Scientist: The target is an SCP2 domain-containing protein from a Gemmatimonadota bacterium.

Target sequence: MLQVLSLRGLLEAIAPELTERLRKAKQATGEIGLRVRGETVGLAWDGERLTVGEGKGDWVEIGQDGVMKMVLGLVPVEQVVEGEREDVAMLRAAFPVQGTATGVWG

Starting minibinder sequence: GRLIFIIEKDKNSPNPDYDVIIKDLDTGKTYEFDYEYEPEEPYLSPAFSLLTIFGNLYRKLQEISGSNLDIIDMKLSKDGLLTATVEKN

Predicted structure:
């Protein structure tokens, strides 16, 4: 009954929102893989739509705790991408650091 | 210290209300409350809303406690349930 989303499934589920972020940022087209625990999920941005796939090209390594913090906007992407990568602009645009959104606690 | 978060859309409410349960495993205390969150258009994904709510709670807890928090586990179902285990250091 209950089905837990994989990383790919999670990214597919929020891809419309990521597309909007990339469109608003006027992000240059490109693609990059996210490699987490040996599994790679590909993100391809064509200027209008972000597509989630297998990720056969270039990729960055991210720890499991790091990928969740990146998706939640808790830390800059540069803090969780392993190695020295300067070409993470697409990830920075898709996963910006976020402040607390307005909500009402009941 | 270890915290369990359980967040679910309140299907019985006409409002954008979410049920939140936070269990502190060290003290045994449980905190239950409603969280009202209106997602922005155009796509109203339950996954995106739950992630946003959890992120807001995480940031608030980190601010209040002054502690670093580690996400040990986070599971999100297609049916609109988020559970997460957080280690408070």
């Amino acid at each position: 009954m209950l089905q837990v989303l994989s990383l790919r499934g999670l990214l597919e589920a929020i891809a419309p929102e990521l597309t909007e972020r990339l469109r608003k940022a006027k992000q240059a087209t490109g693609e990059i893989g996210l490699r987490v625990r040996g599994e790679t999920v590909g993100l391809a941005w064509d200027g209008e739509r972000l597509t989630v796939g297998e990720g056969k090209g270039d990729w960055v390594e991210i720890g499991q705790d790091g990928v969740m913090k990146m998706v939640l906007g808790l830390v800059p992407v540069e803090q969780v991408v392993e190695g020295e990568r300067e070409d993470v602009a697409m990830l920075r645009a898709a996963f910006p650091v976020q402040g607390t959104a307005t909500g009402v606690w009941g | 210290g270890r915290l369990i978060f359980i967040i679910e859309k309140d299907k019985n409410s006409p409002n954008p209300d979410y049920d939140v349960i936070i269990k502190d495993l060290d003290t045994g205390k449980t905190y239950e409350f409603d969280y009202e969150y209106e997602p922005e258009e155009p796509y109203l994904s339950p996954a995106f809303s739950l992630l946003t709510i959890f992120g807001n709670l995480y940031r608030k807890l980190q601010e209040i406690s002054g502690s670093n928090l580690d996400i040990i586990d986070m599971k999100l179902s297609k049916d609109g349930l988020l559970t997460a285990t957080v280690e408070k250091n």

All structures and binding effects here are computed predictions, not measurements.

The first step changes the binder's F to Y at position 33, D to E at 34 and G to N at 55. Does that help, hurt or do neither?

Colleague: On binder strand 3, F33 rests against target W105 and D34 shares a backbone hydrogen bond with target G106. G55, in the helix, grazes target L72 and L74. The mutations are predicted to hurt. The variant has no reliable placement on the target, so contacts cannot identify the cause.

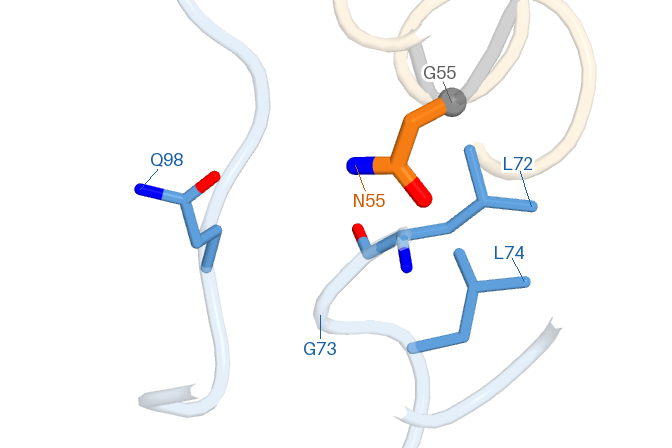
G to N at position 55, overlaid on the earlier pose, with the old residue gray, the new one orange, and target L72, G73, L74 and Q98 blue. Here and below, any dashes link polar atoms that lie close in one sampled model; the text counts only contacts that most of the models share.

Scientist: From the start again, is D to E at position 34 with L to Q at 51 an improvement?

Colleague: D34 has that bond to target G106, while helix residue L51 sits against target L10 and L72. No, predicted binding falls sharply, and no convincing complex emerges. A polar amide probably suits those leucines poorly, though the mutation at 34 may contribute.

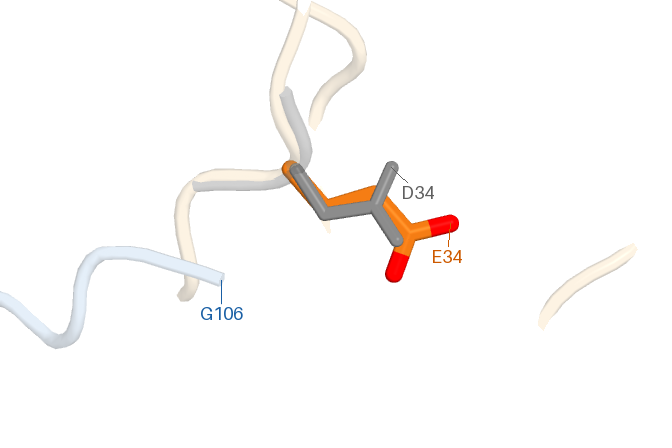
D to E at position 34, overlaid on the earlier pose beside target G106.

Scientist: Do L to M at position 51, R to S at 59 and K to A at 78 compromise recognition?

Colleague: L51 meets those same leucines. Helix residue R59 hydrogen-bonds to the backbone of target L72 and Q98 and lies against L74, Q98 and G99. Loop residue K78 pairs with target Q3 through its backbone and touches L5. Yes, predicted recognition is badly compromised. No dependable pose remains. Serine may be too short to replace arginine, but no mutation is isolated.

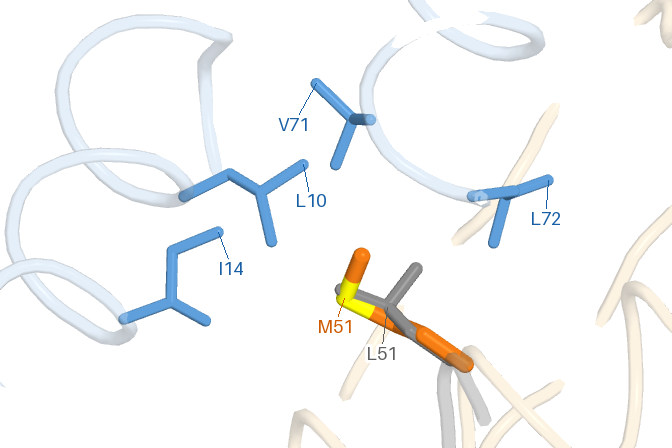
L to M at position 51, with target L10, I14, V71 and L72.

Scientist: Does Y to K at position 43 with I to F at 71 improve binding?

Colleague: Loop residue Y43 skims target P16. I71, on strand 4, touches target M68 and bonds through its backbone to target D65. No, predicted binding is worse, so the starting design stays. The variant's placement is uncertain, leaving the cause unexplained.

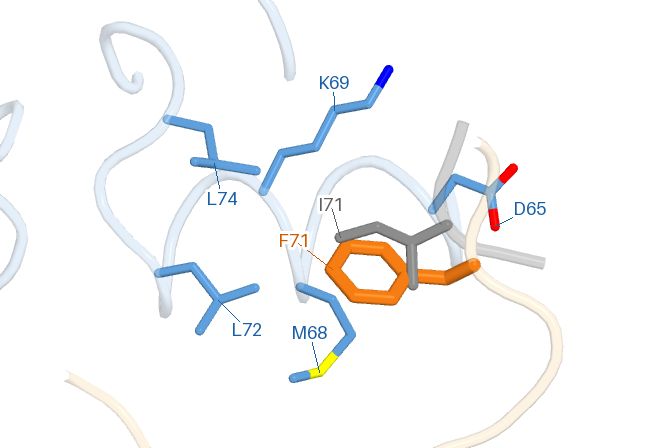
I to F at position 71, with target D65, M68, K69, L72 and L74.

Scientist: With S to T at position 77, does the binder hold on more tightly?

Colleague: S77, on strand 4, contacts target L2. Seemingly yes: predicted binding improves, making this the running best. T77 lightly brushes target L2 through L5. Elsewhere, binder S45 gains a hydrogen bond to target E17, and binder F48 and L51 reach target R21 and V71, respectively. Threonine's beta branch favors strand geometry, which may steady the pairing with the target's N-terminal segment.

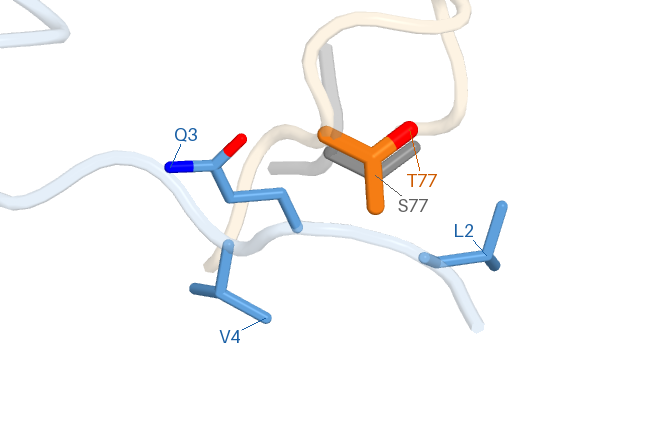
S to T at position 77, with target L2, Q3 and V4.

Scientist: How do you rate G to R at position 55 with L to V at 76?

Colleague: G55 only grazes target L72 and L74. L76, on strand 4, touches target L5 and pairs with its backbone. The combination helps in the predictions and is carried forward. R55 hydrogen-bonds to the backbone of target L72 and G99 and lies against L72, L74 and Q98. V76 keeps target L5 and adds L10. Arginine plausibly fills vacant space and reaches free carbonyls, though valine may share the credit.

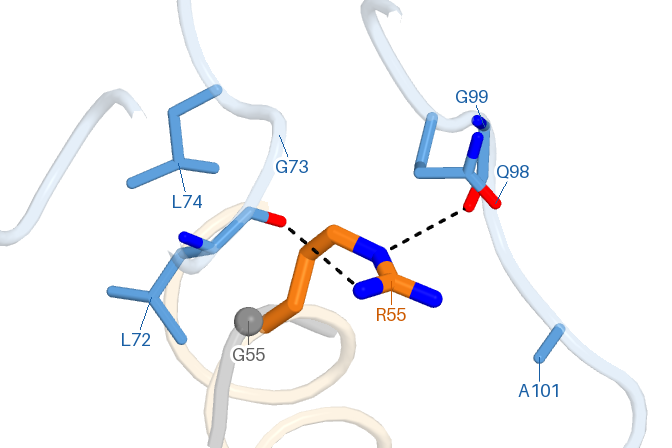
G to R at position 55, with target L72, L74, Q98 and G99.

Scientist: Is R to V at position 55 with K to L at 60 an improvement over the running best?

Colleague: R55 makes the bonds just described, and K60, also in the helix, leans on target W105. No, it is predicted to be a large step backward, with no trustworthy pose. Valine's side chain cannot supply those hydrogen bonds, a likely cost, although the loss of lysine may matter too.

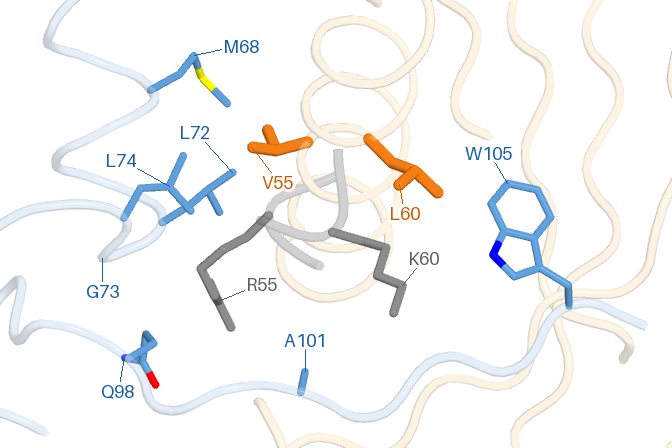
R to V at position 55 and K to L at 60, with target L72, L74, Q98 and W105.

Scientist: Do Y to R at position 35 and E to S at 36 compromise recognition?

Colleague: On strand 3, Y35 contacts target G103 and W105, while E36 touches target V104 and pairs with its backbone. No, predicted recognition is about the same, and the running best stays. R35 retains target W105, S36 scarcely reaches V104, and backbone bonds to target V104 and G106 disappear. This edge of the interface appears tolerant.

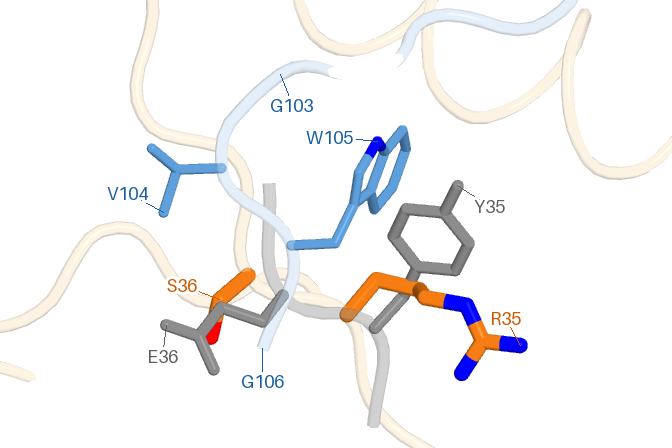
Y to R at position 35 and E to S at 36, with target G103 through G106.

Scientist: Do F to V at position 54, M to Y at 74 and T to W at 77 improve binding?

Colleague: Helix residue F54 touches target L72. On strand 4, M74 meets target M68 and L72, and T77 now sits against target L2, Q3 and V4. No, predicted binding is far worse. V54 keeps its contact, but Y74 trades target L72 for V67, and W77 loses target L2. The bulky rings may fit this stretch of strand poorly, though the three effects cannot be separated.

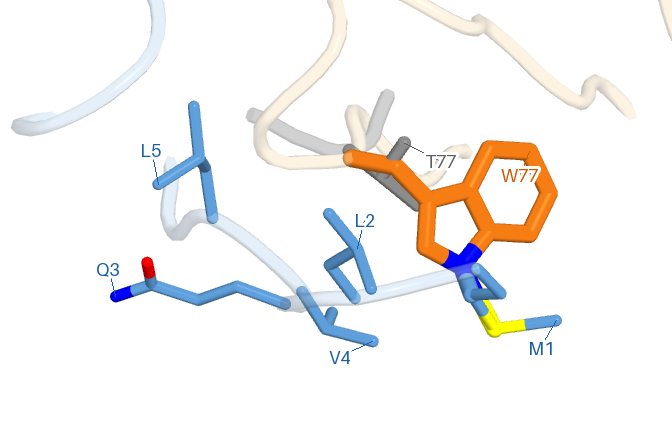
T to W at position 77, with target M1 through L5.

Scientist: Does I to R at position 71 give a tighter hold?

Colleague: I71 touches target M68, and its backbone bonds to target D65. Seemingly not; the predicted grip loosens greatly, and no clear binding arrangement survives. This lone mutation suggests that a positive charge is unwelcome near the target's nonpolar M68, L72 and L74 and its positive K69.

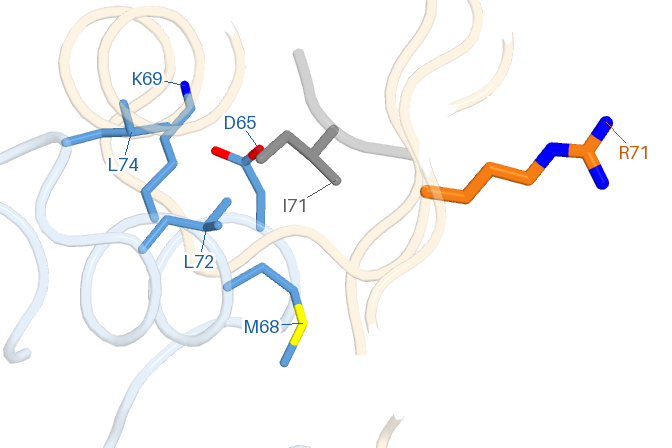
I to R at position 71, overlaid on the earlier pose, with target D65, M68, K69, L72 and L74.

Scientist: Rate Y to W at position 37, L to M at 44 and R to I at 59: helpful, harmful or neutral?

Colleague: In the binder's loops, Y37 brushes target A101 and T102, and L44 touches target E17. R59 now bonds to the backbone of target G73 and Q98 and contacts L74. The prediction is neutral, so none is kept. W37 finds no lasting contact, M44 stays on target E17, and I59 covers target L74 and G99. Nonpolar packing may offset the lost hydrogen bonds.

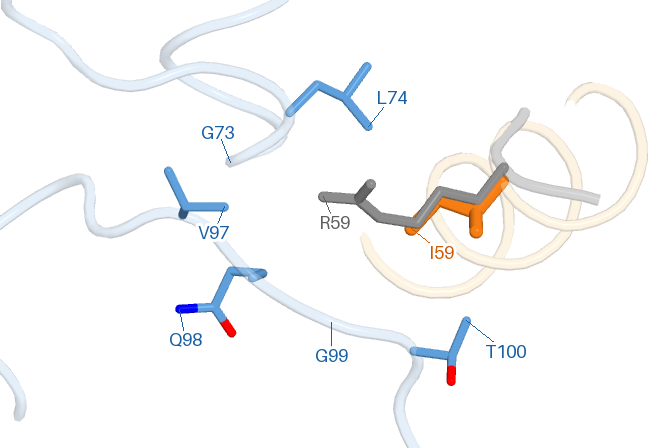
R to I at position 59, with target G73, L74, Q98 and G99.

Scientist: Is E to I at position 38 with R to Y at 59 an improvement?

Colleague: Loop residue E38 has no stable target contact, while R59 engages target G73, L74 and Q98. Yes, it is a predicted improvement and becomes the running best. I38 just reaches target T102. Y59 lies against target L74 and G99 and keeps a hydrogen bond to the Q98 backbone. Binder E41 also gains a salt bridge with target K24. Tyrosine may combine broad packing with a useful polar group, but its contribution is not isolated.

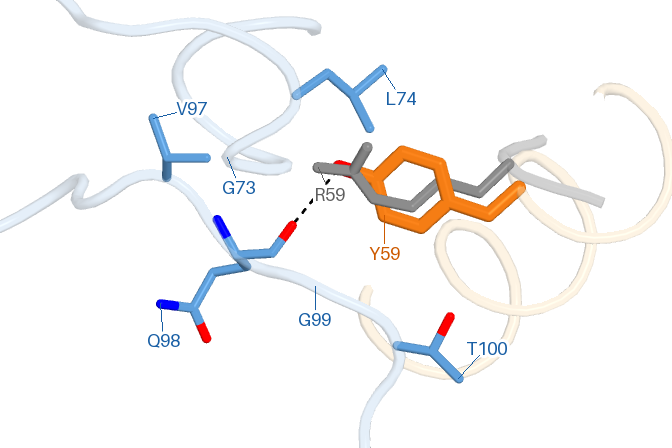
R to Y at position 59, with target G73, L74, Q98 and G99.

Scientist: Do E to L at position 36 and K to E at 75 compromise recognition?

Colleague: E36 pairs with target V104 through its backbone, and K75, on strand 4, rests on target V4. No, predicted recognition is essentially unaffected, and neither is kept. L36 skims target V104 through G106, while E75 still meets V4. Tolerating the charge reversal suggests that this contact relies on the side chain's carbon stem.

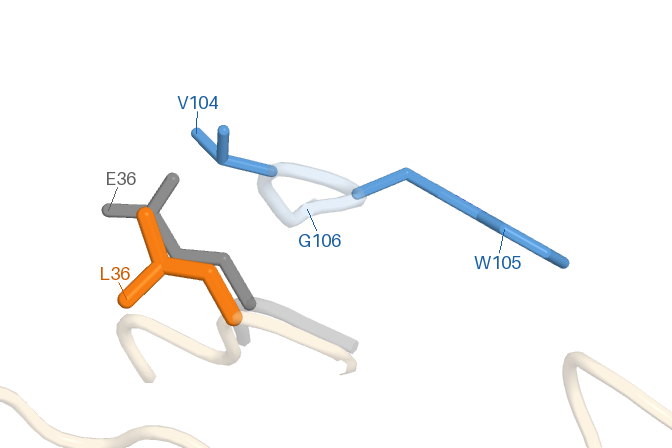
E to L at position 36, with target V104, W105 and G106.

Scientist: Does L to M at position 44 with L to V at 57 improve binding?

Colleague: L44 now touches target P16 and bonds through its backbone to E17. Helix residue L57 meets target W105. No, the prediction is roughly neutral, leaving the running best unchanged. M44 rests on target E17 without that bond, and V57 retains target W105. Both mutations preserve nonpolar character, which may explain the tolerance.

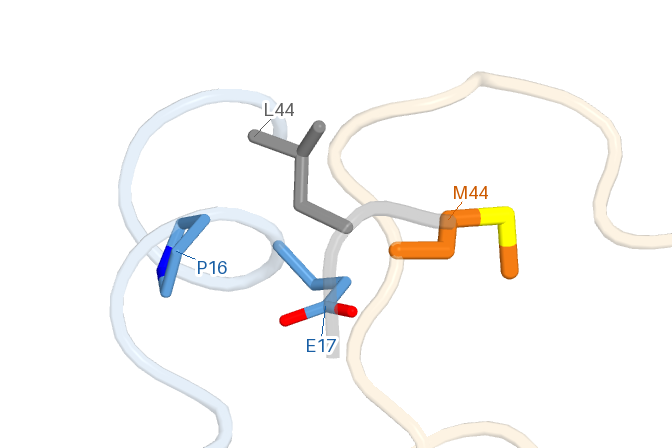
L to M at position 44, with target P16 and E17.

Scientist: With Y to K at position 59 and K to R at 75, does the binder hold on more tightly?

Colleague: Y59 covers target L74 and G99 and bonds to Q98, and K75 touches target V4. Seemingly not; its predicted grip loosens. K59 keeps target L74 and the Q98 bond but loses G99, while R75 retains target V4. Losing the ring's surface is a plausible cause, although binder D70 also loses its salt bridge with target K69, and neither mutation is tested alone.

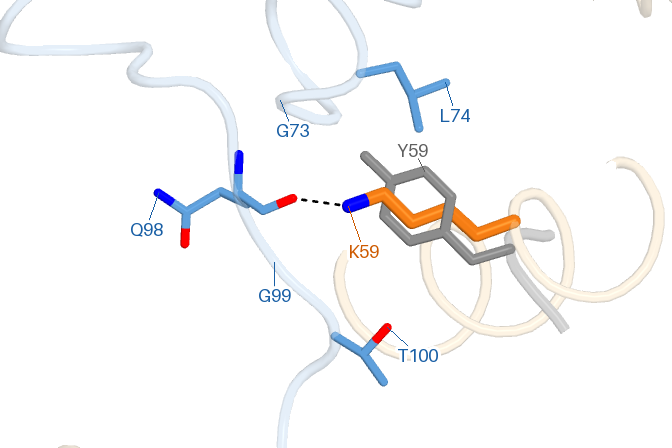
Y to K at position 59, with target L74, Q98 and G99.

Scientist: How do you rate E to I at position 36, I to F at 71 and K to E at 78?

Colleague: E36 pairs with target V104, I71 now only grazes target L72 and L74, and K78 pairs with target Q3. The set is predicted to help and becomes the running best. I36 shifts to target G106, F71 nestles against target M68, K69, L72 and L74, and E78 keeps its backbone bond while adding target L5. The ring plausibly fills that largely nonpolar patch. It also appeared in an earlier losing variant, so its value may depend on its surroundings, or its companion mutations may decide the outcome.

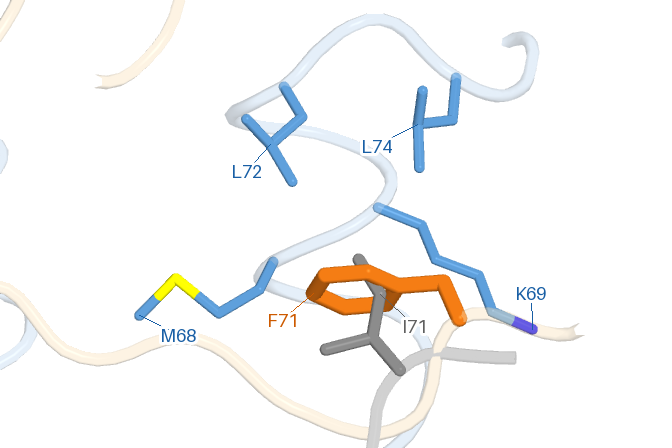
I to F at position 71, with target M68, K69, L72 and L74.

Scientist: Is T to L at position 77 an improvement over the running best?

Colleague: T77 sits against target L2, Q3 and V4. No, it is a large predicted step backward. L77 keeps target L2 and V4 but loses Q3. That modest change hardly explains the drop, though alongside serine and tryptophan it suggests a preference for a small, beta-branched residue.

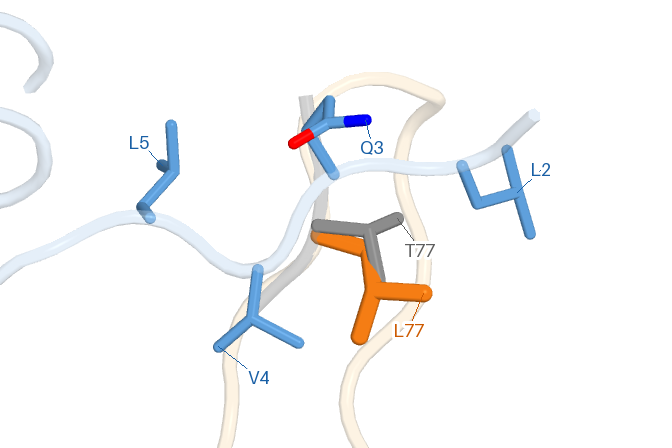
T to L at position 77, with target L2 through L5.

Scientist: Which design is best overall?

Colleague: The one carrying I36, I38, R55, Y59, F71, V76, T77 and E78. It is predicted to bind far better than the start, with a confidently modelled interface.

Its sequence: GRLIFIIEKDKNSPNPDYDVIIKDLDTGKTYEFDYIYIPEEPYLSPAFSLLTIFRNLYYKLQEISGSNLDFIDMKVTEDGLLTATVEKN

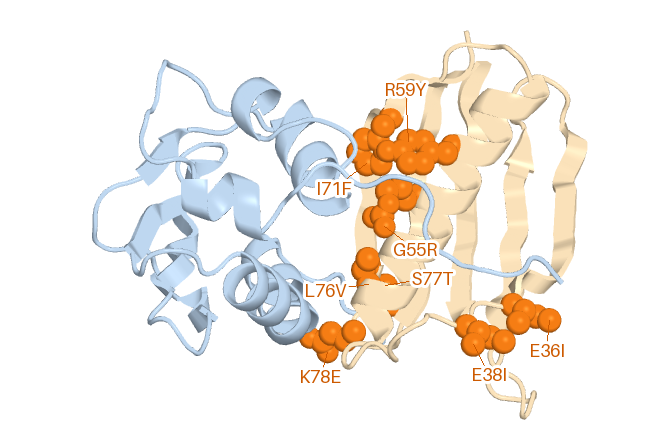
The final complex, with the target pale blue, the binder pale orange, and side chains that differ from the start as orange spheres.

Scientist: What does this target want from a binder?

Colleague: The predictions favor nonpolar coverage of target I14, M68, L72 and L74, supplied by binder L51, F54, Y58, F71 and M74. Beside that patch, they favor side chains that both pack and hydrogen-bond to the target backbone, as binder R55 and Y59 do around target Q98 and G99. They also favor backbone pairing with target Q3 and L5 through binder positions 76 to 78, with threonine at 77 the one gain traced to a single mutation.

Binder S45 and F48 engage target E17, and binder Y35 and K60 meet target W105. Binder positions 35, 36, 44, 57 and 75 appear more forgiving. The clearest things to avoid are arginine at 71 and leucine at 77. The predictions also caution against glutamine at 51, valine at 55, serine or lysine at 59 and tryptophan at 77, though each appears only alongside other mutations.